Mutations in an antibody Fv directed at antihemorrhagic factor cHLP-A

The target was the fetuin-A-type cystatin domain of antihemorrhagic factor cHLP-A from Gloydius brevicauda.

Target sequence: RNCPKCPILLPPNDPHVVDSVEYVLNKHNEKLSGHVYEVLEISRGQHKYEPEAFYVEFAIVEVNCTAQEARDGHHQCHPYTAGEDHIAFCRATVFRSHASLEKPKDENFESDCV

Starting Fv, numbered sequentially along each chain: VH: QVQLVQSGAEVKKPGSSVKVSCKASGGIRYYGTIHWVRQAPGQGLEWMGIISPVFGDTYYNQRFKGRVTITADESTSTAYMELSSLRSEDTAVYYCARLRVFVRRKILRDVWGQGTLVTVSS VL: DIVMTQTPLSLSVTPGQPASISCRSSQSLDYSYGNTDLHWYLQKPGQSPQLLIYEVSNRASGVPDRFSGSGSGTDFTLKISRVEAEDVGVYYCMQAFEYPLTFGQGTKLEIK

The predicted pose of the binder on its target:
């Protein structure tokens, strides 16, 4: 058969995949002084073991809001439609101390966006 | 407007291979993942596999594993699907598509190529 | 692989009358939390497929409100409250809960 401790491919809509992507993006956006990004598409998800983690690949798009404007809800945030310099492609590994929890909290992660 | 344009119809002999191209207007990386789906004449839809052009990752329907290869070339903005060891049962229309079911911004629409008829006959 | 079974496979309807298409999956499409990964496509004659309903009950952009979807677990239904001539084509359910993605066999809708 198979390797029971090998990574398992998850569909992009899997809740742990979605939550991991959102977690990484929220942490990324917290550090920005300019416009923030929103998730455009999730393209890959894996459940990893040893250590427990979710590996994700996703695209993000810049929106016309700062972090404060997005939090306030007063401003309608629209993605930039011009050109490819508003889109970035990210991969990340979100290490989970409690993988059974639905949403990550205070978890270590590694990420790289291009 | 985004558009996927596929190569033209092909007639192939059993045992040969076919490679269908799918050109993405505006740059293939900006479509996210590209799926391949086929439809035999008068039959339903069958998912073949997926590629992520930026990171190069693929996944194939196991029914085709070993016979199907999906690739992408960012420099030409083109994805490819190659099916080897063709049989008459492989006669079908082959589609490439960006499926919005994995796109988190739900206002985007599916983008499907026009389809490529591949006929396998002696 | 998750097998998707549609009934009926063919449906002939008088314009203005309702239609109902059933889709059954070989295993639950419900995650432990989150959405149910069941979708409906329509392929009109001579066209590529187009998304009709996503995540059981959400209409895709531009889809008339006479189309509705429902269900959970393994049993799902697409309903058309009043069939119109433009609704002819083949309807497919599709699951994206796990790889490989799989479609139902299709239900051909015709006008009587």
């Amino acid at each position: 058969r198979n390797c029971p401790k090998c990574p398992i491919l998850l569909p992009p809509n899997d809740p742990h995949v979605v939550d991991s992507v959102e977690y990484v993006l929220n942490k990324h956006n917290e550090k920005l002084s300019g416009h923030v990004y929103e998730v455009l598409e999730i393209s890959r998800g894996q459940h990893k073991y040893e250590p427990e983690a979710f590996y994700v690949e996703f695209a993000i798009v810049e929106v016309n809001c700062t972090a404060q404007e997005a939090r306030d809800g007063h401003h309608q945030c629209h993605p930039y439609t011009a050109g490819e310099d508003h889109i970035a492609f990210c991969r990340a590994t979100v290490f989970r101390s409690h993988a059974s929890l639905e949403k990550p909290k205070d978890e270590n992660f590694e990420s790289d966006c291009v | 407007q985004v558009q996927l344009v596929q190569s033209g119809a092909e007639v192939k002999k059993p045992g040969s291979s076919v490679k269908v191209s799918c050109k993405a207007s505006g740059g293939i990386r900006y479509y996210g993942t590209i799926h391949w789906v086929r439809q035999a004449p008068g039959q339903g839809l069958e998912w073949m596999g997926i590629i992520s052009p930026v990171f190069g990752d693929t996944y194939y329907n196991q029914r085709f594993k070993g016979r199907v290869t999906i690739t992408a070339d960012e420099s030409t903005s083109t994805a490819y699907m190659e099916l080897s060891s063709l049989r008459s049962e492989d006669t079908a229309v082959y589609y490439c598509a960006r499926l919005r079911v994995f796109v988190r911004r739900k206002i985007l629409r599916d983008v499907w190529g026009q389809g490529t008829l591949v006929t396998v006959s002696s | 692989d998750i097998v998707m079974t549609q009934t009926p496979l063919s449906l002939s309807v008088t314009p203005g009358q309702p239609a109902s298409i059933s889709c059954r999956s070989s295993q639950s499409l419900d995650y432990s939390y989150g959405n149910t990964d069941l979708h409906w496509y329509l392929q009109k004659p001579g066209q590529s497929p187009q998304l009709l309903i996503y995540e059981v009950s959400n209409r895709a952009s531009g889809v008339p409100d006479r189309f509705s979807g429902s269900g959970s677990g393994t049993d799902f239904t697409l309903k058309i409250s009043r069939v119109e001539a433009e609704d002819v084509g083949v309807y497919y359910c599709m699951q994206a809960f796990e790889y490989p993605l799989t479609f139902g066999q299709g239900t051909k809708l015709e006008i009587k």

All structures and binding outcomes were computational predictions, and none was measured.

1. The first variant combined heavy Arg29Val/light Phe97Tyr. The arginine had rested against target Phe89, while the phenylalanine had grazed target Pro11. Predicted affinity declined, and the starting design was kept. Heavy Val29 only brushed target Leu40 and Ile87, and heavy Thr33 lost a hydrogen bond to target Glu41. Valine may have been too short to replace the arginine's packing, although neither mutation was tested alone.

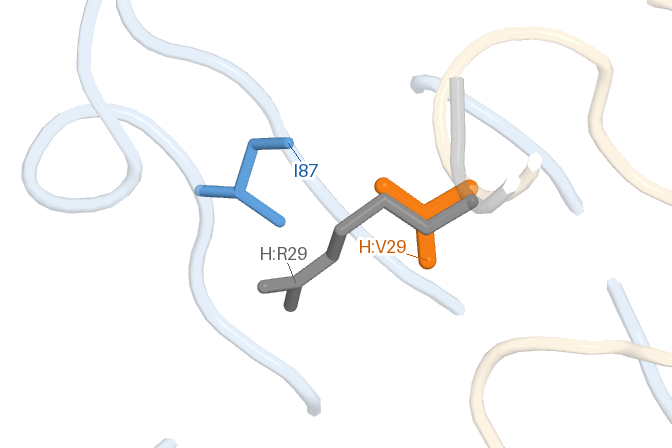
Heavy Arg29Val near target Ile87, with the old side chain superposed in gray, the new one in orange and the target in blue. Only one of the repeated predictions is pictured each time, with dashes for its possible hydrogen bonds; the discussion ignores those that don't recur across predictions.

2. Heavy Phe55Tyr/light Phe97Trp altered one ring lying against target Glu57, Phe89, Cys90 and Arg91, and another skimming target Pro11. With these mutations, the Fv was expected to bind far worse, and they were dropped. No reliable complex emerged. The closely surrounded heavy Phe55 site may have had little room for a hydroxyl, but the larger light-chain ring could also have been responsible.

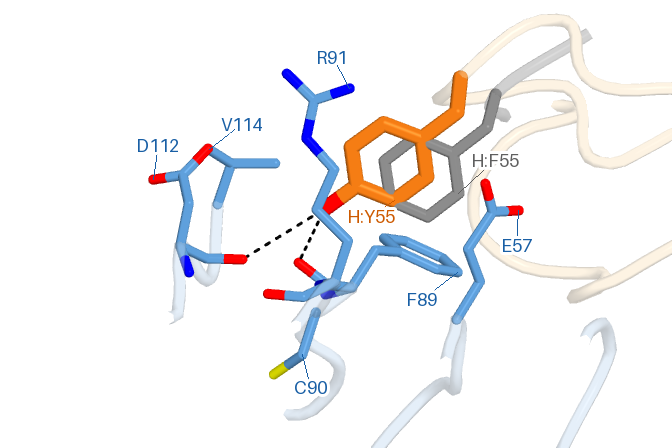
Heavy Phe55Tyr among target Glu57, Phe89, Cys90 and Arg91.

3. Heavy Tyr59Lys/Phe102His replaced aromatic residues that touched target Leu9 and Pro12, respectively. This variant was modelled as a much weaker binder than the starting design and was set aside. Its placement on the target was uncertain, but charged or polar side chains plausibly made poor partners for two nonpolar residues.

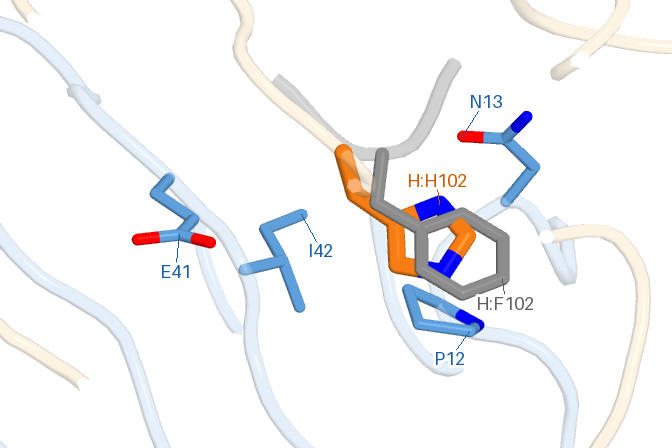
Heavy Phe102His beside target Pro12, Asn13, Glu41 and Ile42.

4. Heavy Phe102Met/Arg104Trp changed the contact with target Pro12 and an arginine that lay against target Val18, Val39 and Ile42 while hydrogen bonding, backbone to backbone, with target Leu40. Computed affinity fell sharply, and neither mutation was retained. The new contacts could not be assigned with confidence. A rigid indole may have fitted badly where a flexible arginine had run.

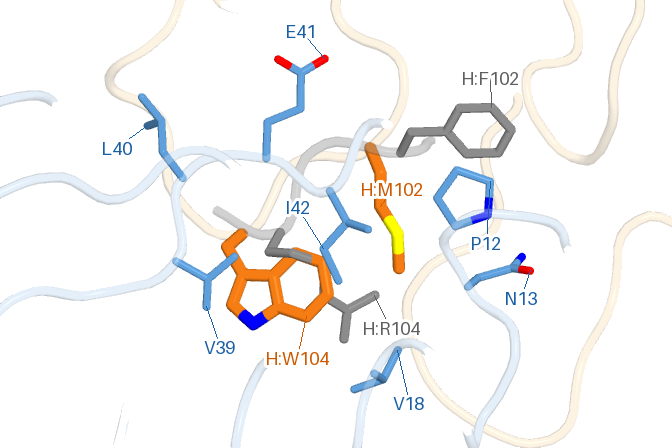
Heavy Phe102Met/Arg104Trp with target Pro12, Val18, Val39, Leu40 and Ile42.

5. Light Tyr31Gly/Tyr33Met removed two rings. The first had covered target Asn13, Asp14 and Pro15, and the second had touched target Pro15 and hydrogen bonded to target Asp19. Predicted affinity held roughly steady, so the starting design remained. Light Gly31 made little contact, but light Met33 lay against target Asn13, Pro15 and Val18, perhaps offsetting the losses.

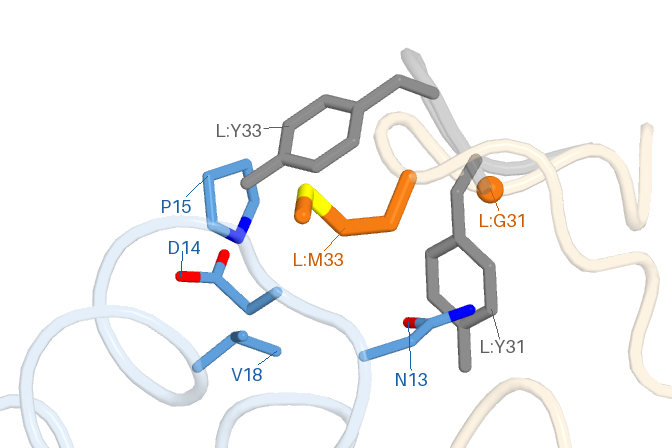
Light Tyr31Gly/Tyr33Met near target Asn13, Asp14, Pro15 and Val18.

6. Heavy Phe102Ile/Arg104Tyr again exchanged the ring on target Pro12 and the arginine along target Val18, Val39 and Ile42. The resulting Fv was predicted to bind far worse and was discarded. No dependable binding mode was found. The result echoed variant 4, without showing which position mattered more.

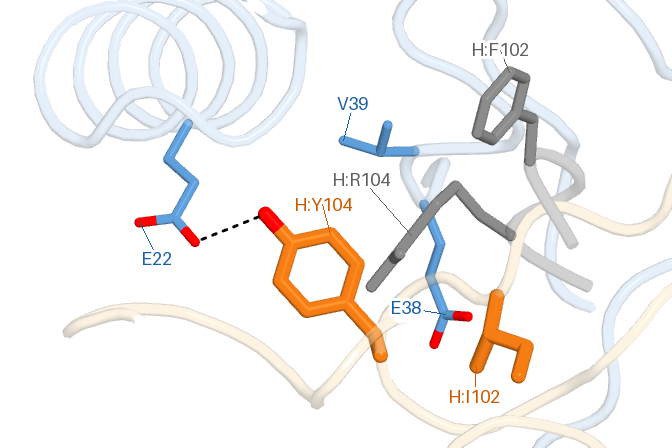
Heavy Phe102Ile/Arg104Tyr with target Glu22, Glu38 and Val39.

7. Heavy Arg29Phe/light Tyr31Val replaced the arginine on target Phe89 and the tyrosine over target Asn13 to Pro15. This variant was a far weaker binder in the prediction and was not kept. It could not be placed reliably. Since light position 31 had accepted glycine in variant 5, suspicion fell on heavy Phe29, though a branched valine might have caused its own difficulties.

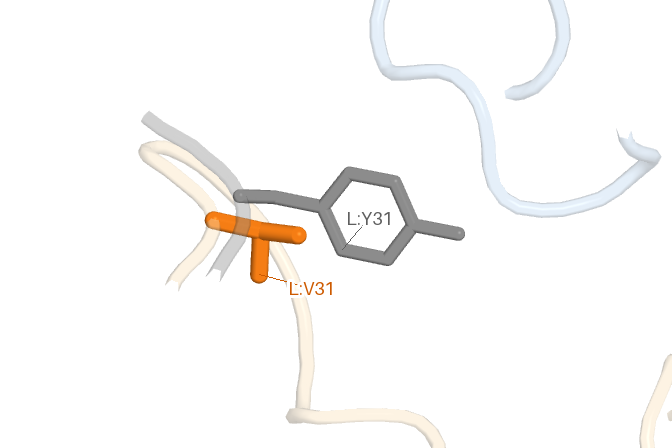
Light Tyr31Val, with no target residue near enough to be drawn.

8. Heavy Asp57Thr/light Tyr99Trp changed an aspartate that formed a salt bridge with target Arg44 but sat near the like-charged target Glu57, and a tyrosine touching target Leu9. Predicted affinity rose, making this the best design so far. Heavy Thr57 still touched target Arg44 and now hydrogen bonded to target Glu57, while light Trp99 spanned target Leu9 and Pro12. Relief of charge repulsion, broader nonpolar contact or both probably outweighed the lost salt bridge.

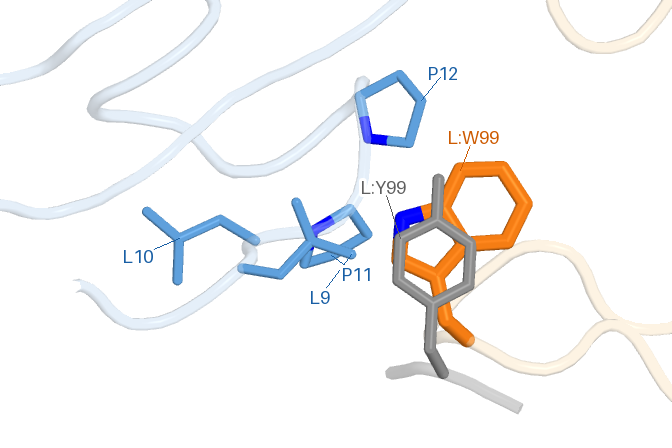
Light Tyr99Trp beside target Leu9, Leu10, Pro11 and Pro12.

9. On that background, heavy Leu108Tyr/light Tyr33Met replaced a leucine against target Leu40 and the tyrosine engaging target Pro15 and Asp19. Computed affinity was essentially unchanged, and the pair was not adopted. Heavy Tyr108 made no lasting contact, and light Met33 only grazed target Asn13. Either the old contacts were dispensable or new ones from heavy Arg29, including a salt bridge to target Asp85, compensated.

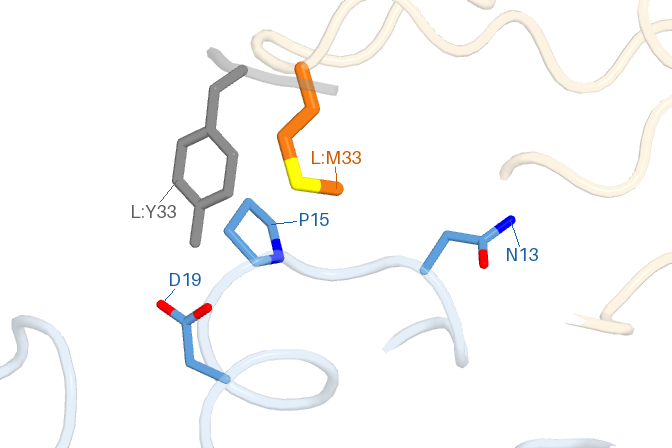
Light Tyr33Met near target Asn13, Pro15 and Asp19.

10. Heavy Gly32Leu/Ser52Leu enlarged a glycine in marginal contact with target Glu41 and a serine just reaching target Ser43 and Glu57. With both leucines, the Fv was expected to bind better, and they were carried forward. Heavy Leu32 met target Leu40, Glu41 and Phe89, and heavy Leu52 met target Glu57 and Phe89. Together they probably filled spare space over the target's strands and buried more of its Phe89 ring.

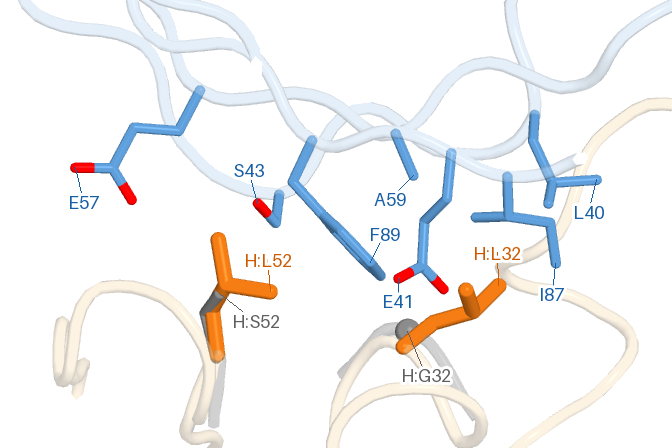
Heavy Gly32Leu/Ser52Leu with target Leu40, Glu41, Glu57 and Phe89.

11. Heavy Arg100Leu/light Asn35Tyr altered two residues with no persistent target contact. The variant was modelled as a much weaker binder than the best design so far and was rejected. It had no trustworthy placement, and the contacts did not explain the loss. An indirect effect on loop shape was possible.

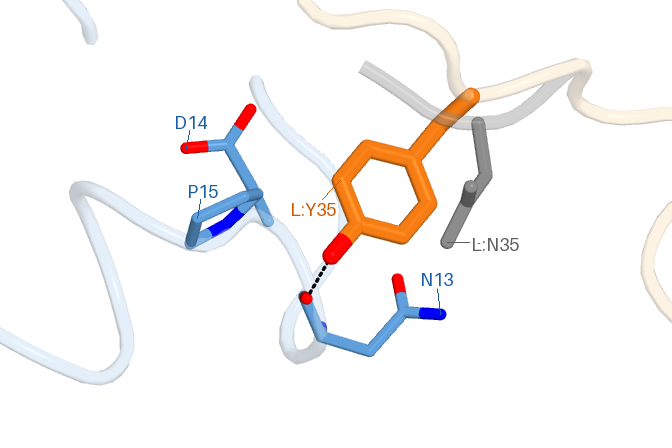
Light Asn35Tyr near target Asn13, Asp14 and Pro15.

12. Heavy Tyr59Leu/Phe102Trp replaced the tyrosine on target Leu9 and the phenylalanine, which by now lay against target Glu41. Predicted affinity declined, and the pair was dropped. Heavy Leu59 kept the contact with target Leu9, whereas heavy Trp102 met target Pro12 instead, and heavy Thr33 lost its hydrogen bond to target Glu41. The bulkier ring may have disturbed the fit there.

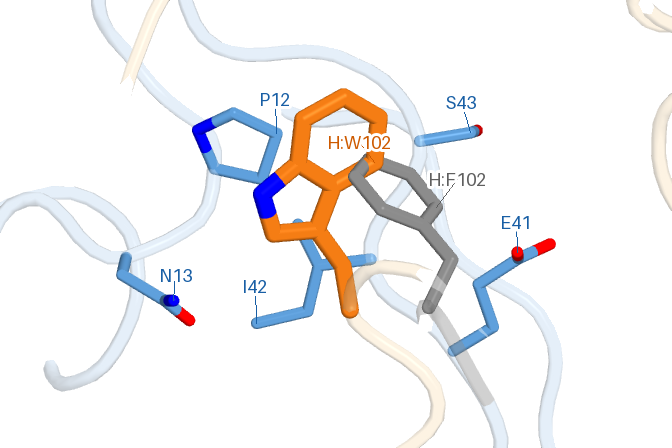
Heavy Phe102Trp beside target Pro12, Glu41, Ile42 and Ser43.

13. Heavy Tyr59Leu/light Asn35Tyr changed the same tyrosine on target Leu9 and an asparagine without a steady target partner. Computed affinity stayed about level, so the best design so far stood. The leucine again touched target Leu9, and light Tyr35 reached target Asn13. Their tolerance here implicated heavy Arg100Leu in variant 11 and heavy Phe102Trp in variant 12.

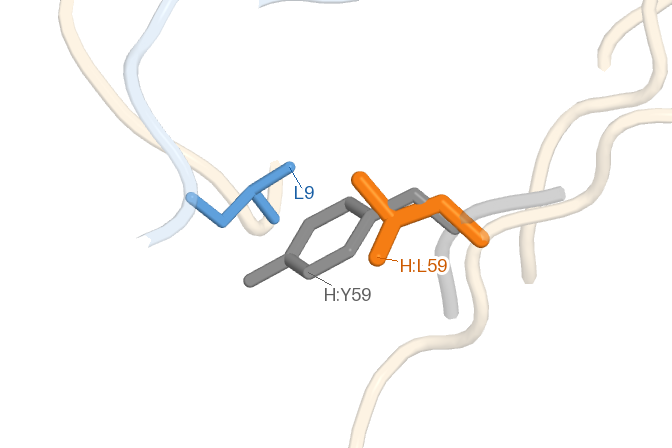
Heavy Tyr59Leu beside target Leu9.

14. Heavy Tyr30Ser/Phe102Trp exchanged rings resting on target Glu84 and Glu41, respectively. This Fv was predicted to bind far worse and was not retained. Heavy Ser30 scarcely reached target Glu84. Heavy Trp102 touched target Pro12 and made a backbone hydrogen bond with target Ile42, but heavy Leu32 lost contact with target Leu40 and Glu41. The steeper decline than in variant 12 suggested an added cost from removing heavy Tyr30.

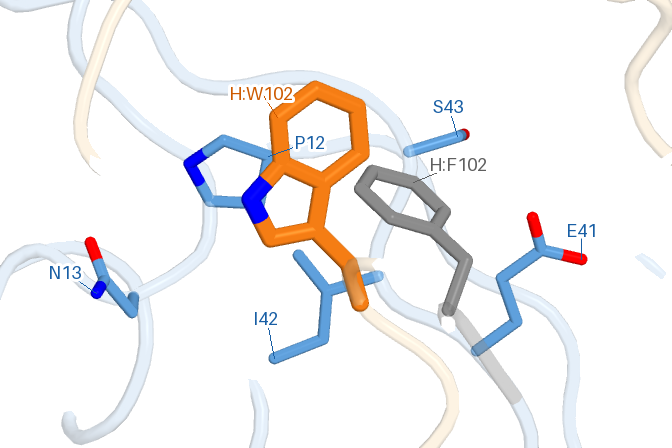
Heavy Phe102Trp with target Pro12, Asn13, Glu41 and Ile42.

15. Heavy Arg105Ile/light Glu98Gln removed two charges. The arginine had formed a salt bridge with target Glu38, hydrogen bonded to the backbone of target Cys77 and touched target Pro79, while the glutamate had grazed target Pro11. Predicted binding was little different from that of the best design so far, which was kept. Light Gln98 remained peripheral, and heavy Ile105 lay against target Glu38, Leu40 and Pro79, apparently trading polar bonds for comparable packing.

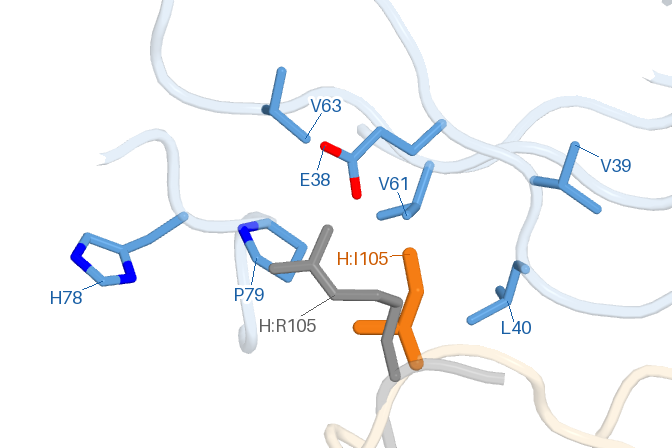
Heavy Arg105Ile among target Glu38, Leu40, Val61 and Pro79.

16. Heavy Tyr59Leu/Arg105Ile replaced the tyrosine on target Leu9 and the arginine engaging target Glu38, Cys77 and Pro79. Predicted affinity rose slightly, and both mutations were kept. Heavy Leu59 touched target Leu9 and heavy Ile105 touched target Leu40 and Pro79. Aliphatic side chains plausibly suited these nonpolar partners, but each mutation had appeared in a neutral variant, and the contacts did not clearly explain the small gain.

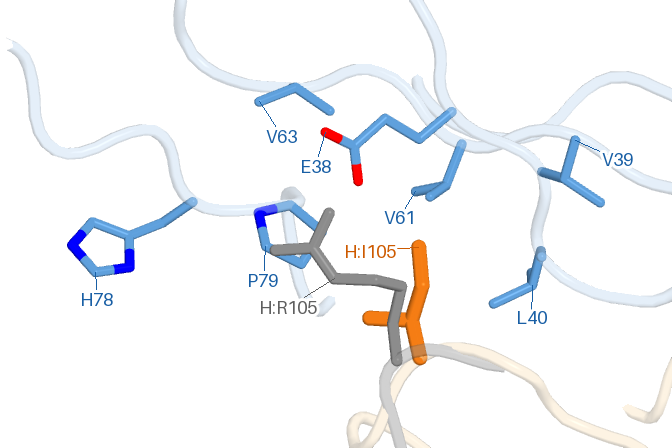
Heavy Arg105Ile near target Glu38, Leu40, His78 and Pro79.

Variant 16 was the best design overall and was predicted to bind far better than the start. It carried heavy Gly32Leu/Ser52Leu/Asp57Thr/Tyr59Leu/Arg105Ile and light Tyr99Trp.

Final Fv: VH: QVQLVQSGAEVKKPGSSVKVSCKASGGIRYYLTIHWVRQAPGQGLEWMGIILPVFGTTLYNQRFKGRVTITADESTSTAYMELSSLRSEDTAVYYCARLRVFVRIKILRDVWGQGTLVTVSS VL: DIVMTQTPLSLSVTPGQPASISCRSSQSLDYSYGNTDLHWYLQKPGQSPQLLIYEVSNRASGVPDRFSGSGSGTDFTLKISRVEAEDVGVYYCMQAFEWPLTFGQGTKLEIK

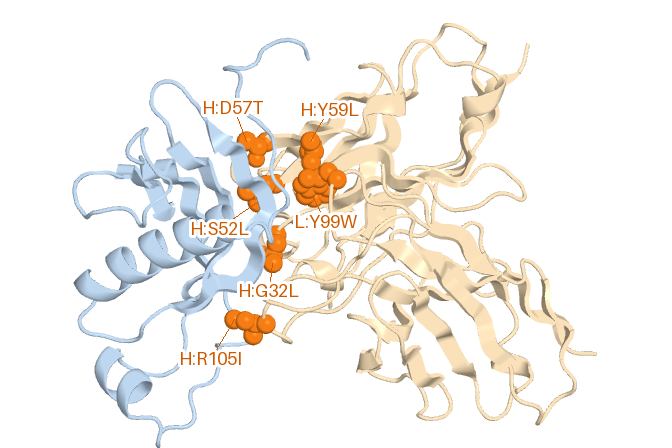
The final complex, with the target in pale blue, the Fv in pale orange and the side chains that differ from the start as orange spheres.

The predictions favored nonpolar coverage of three target patches: Phe89 by heavy Leu32, Leu52, Val54 and Phe55; Leu40 and Pro79 by heavy Ile105 and Ile107; and Leu9 and Pro12 by heavy Leu59, heavy Phe102 and light Trp99. Beside target Glu57, they favored a neutral hydrogen bonding residue at heavy position 57 over an acid. Polar contacts completed the modelled interface, with heavy Thr33 bonded to target Glu41 and heavy Arg104 to target Glu22 and the target Leu40 backbone.

Because mutations came in pairs, the preferences at single positions remained inferences. The predictions supported keeping heavy Arg29, Tyr30, Phe55, Arg100 and Phe102, and avoiding aromatics at heavy position 104, lysine at heavy position 59 and larger rings at light position 97. Light positions 33, 35 and 98 appeared more tolerant, but changing them brought no predicted gain.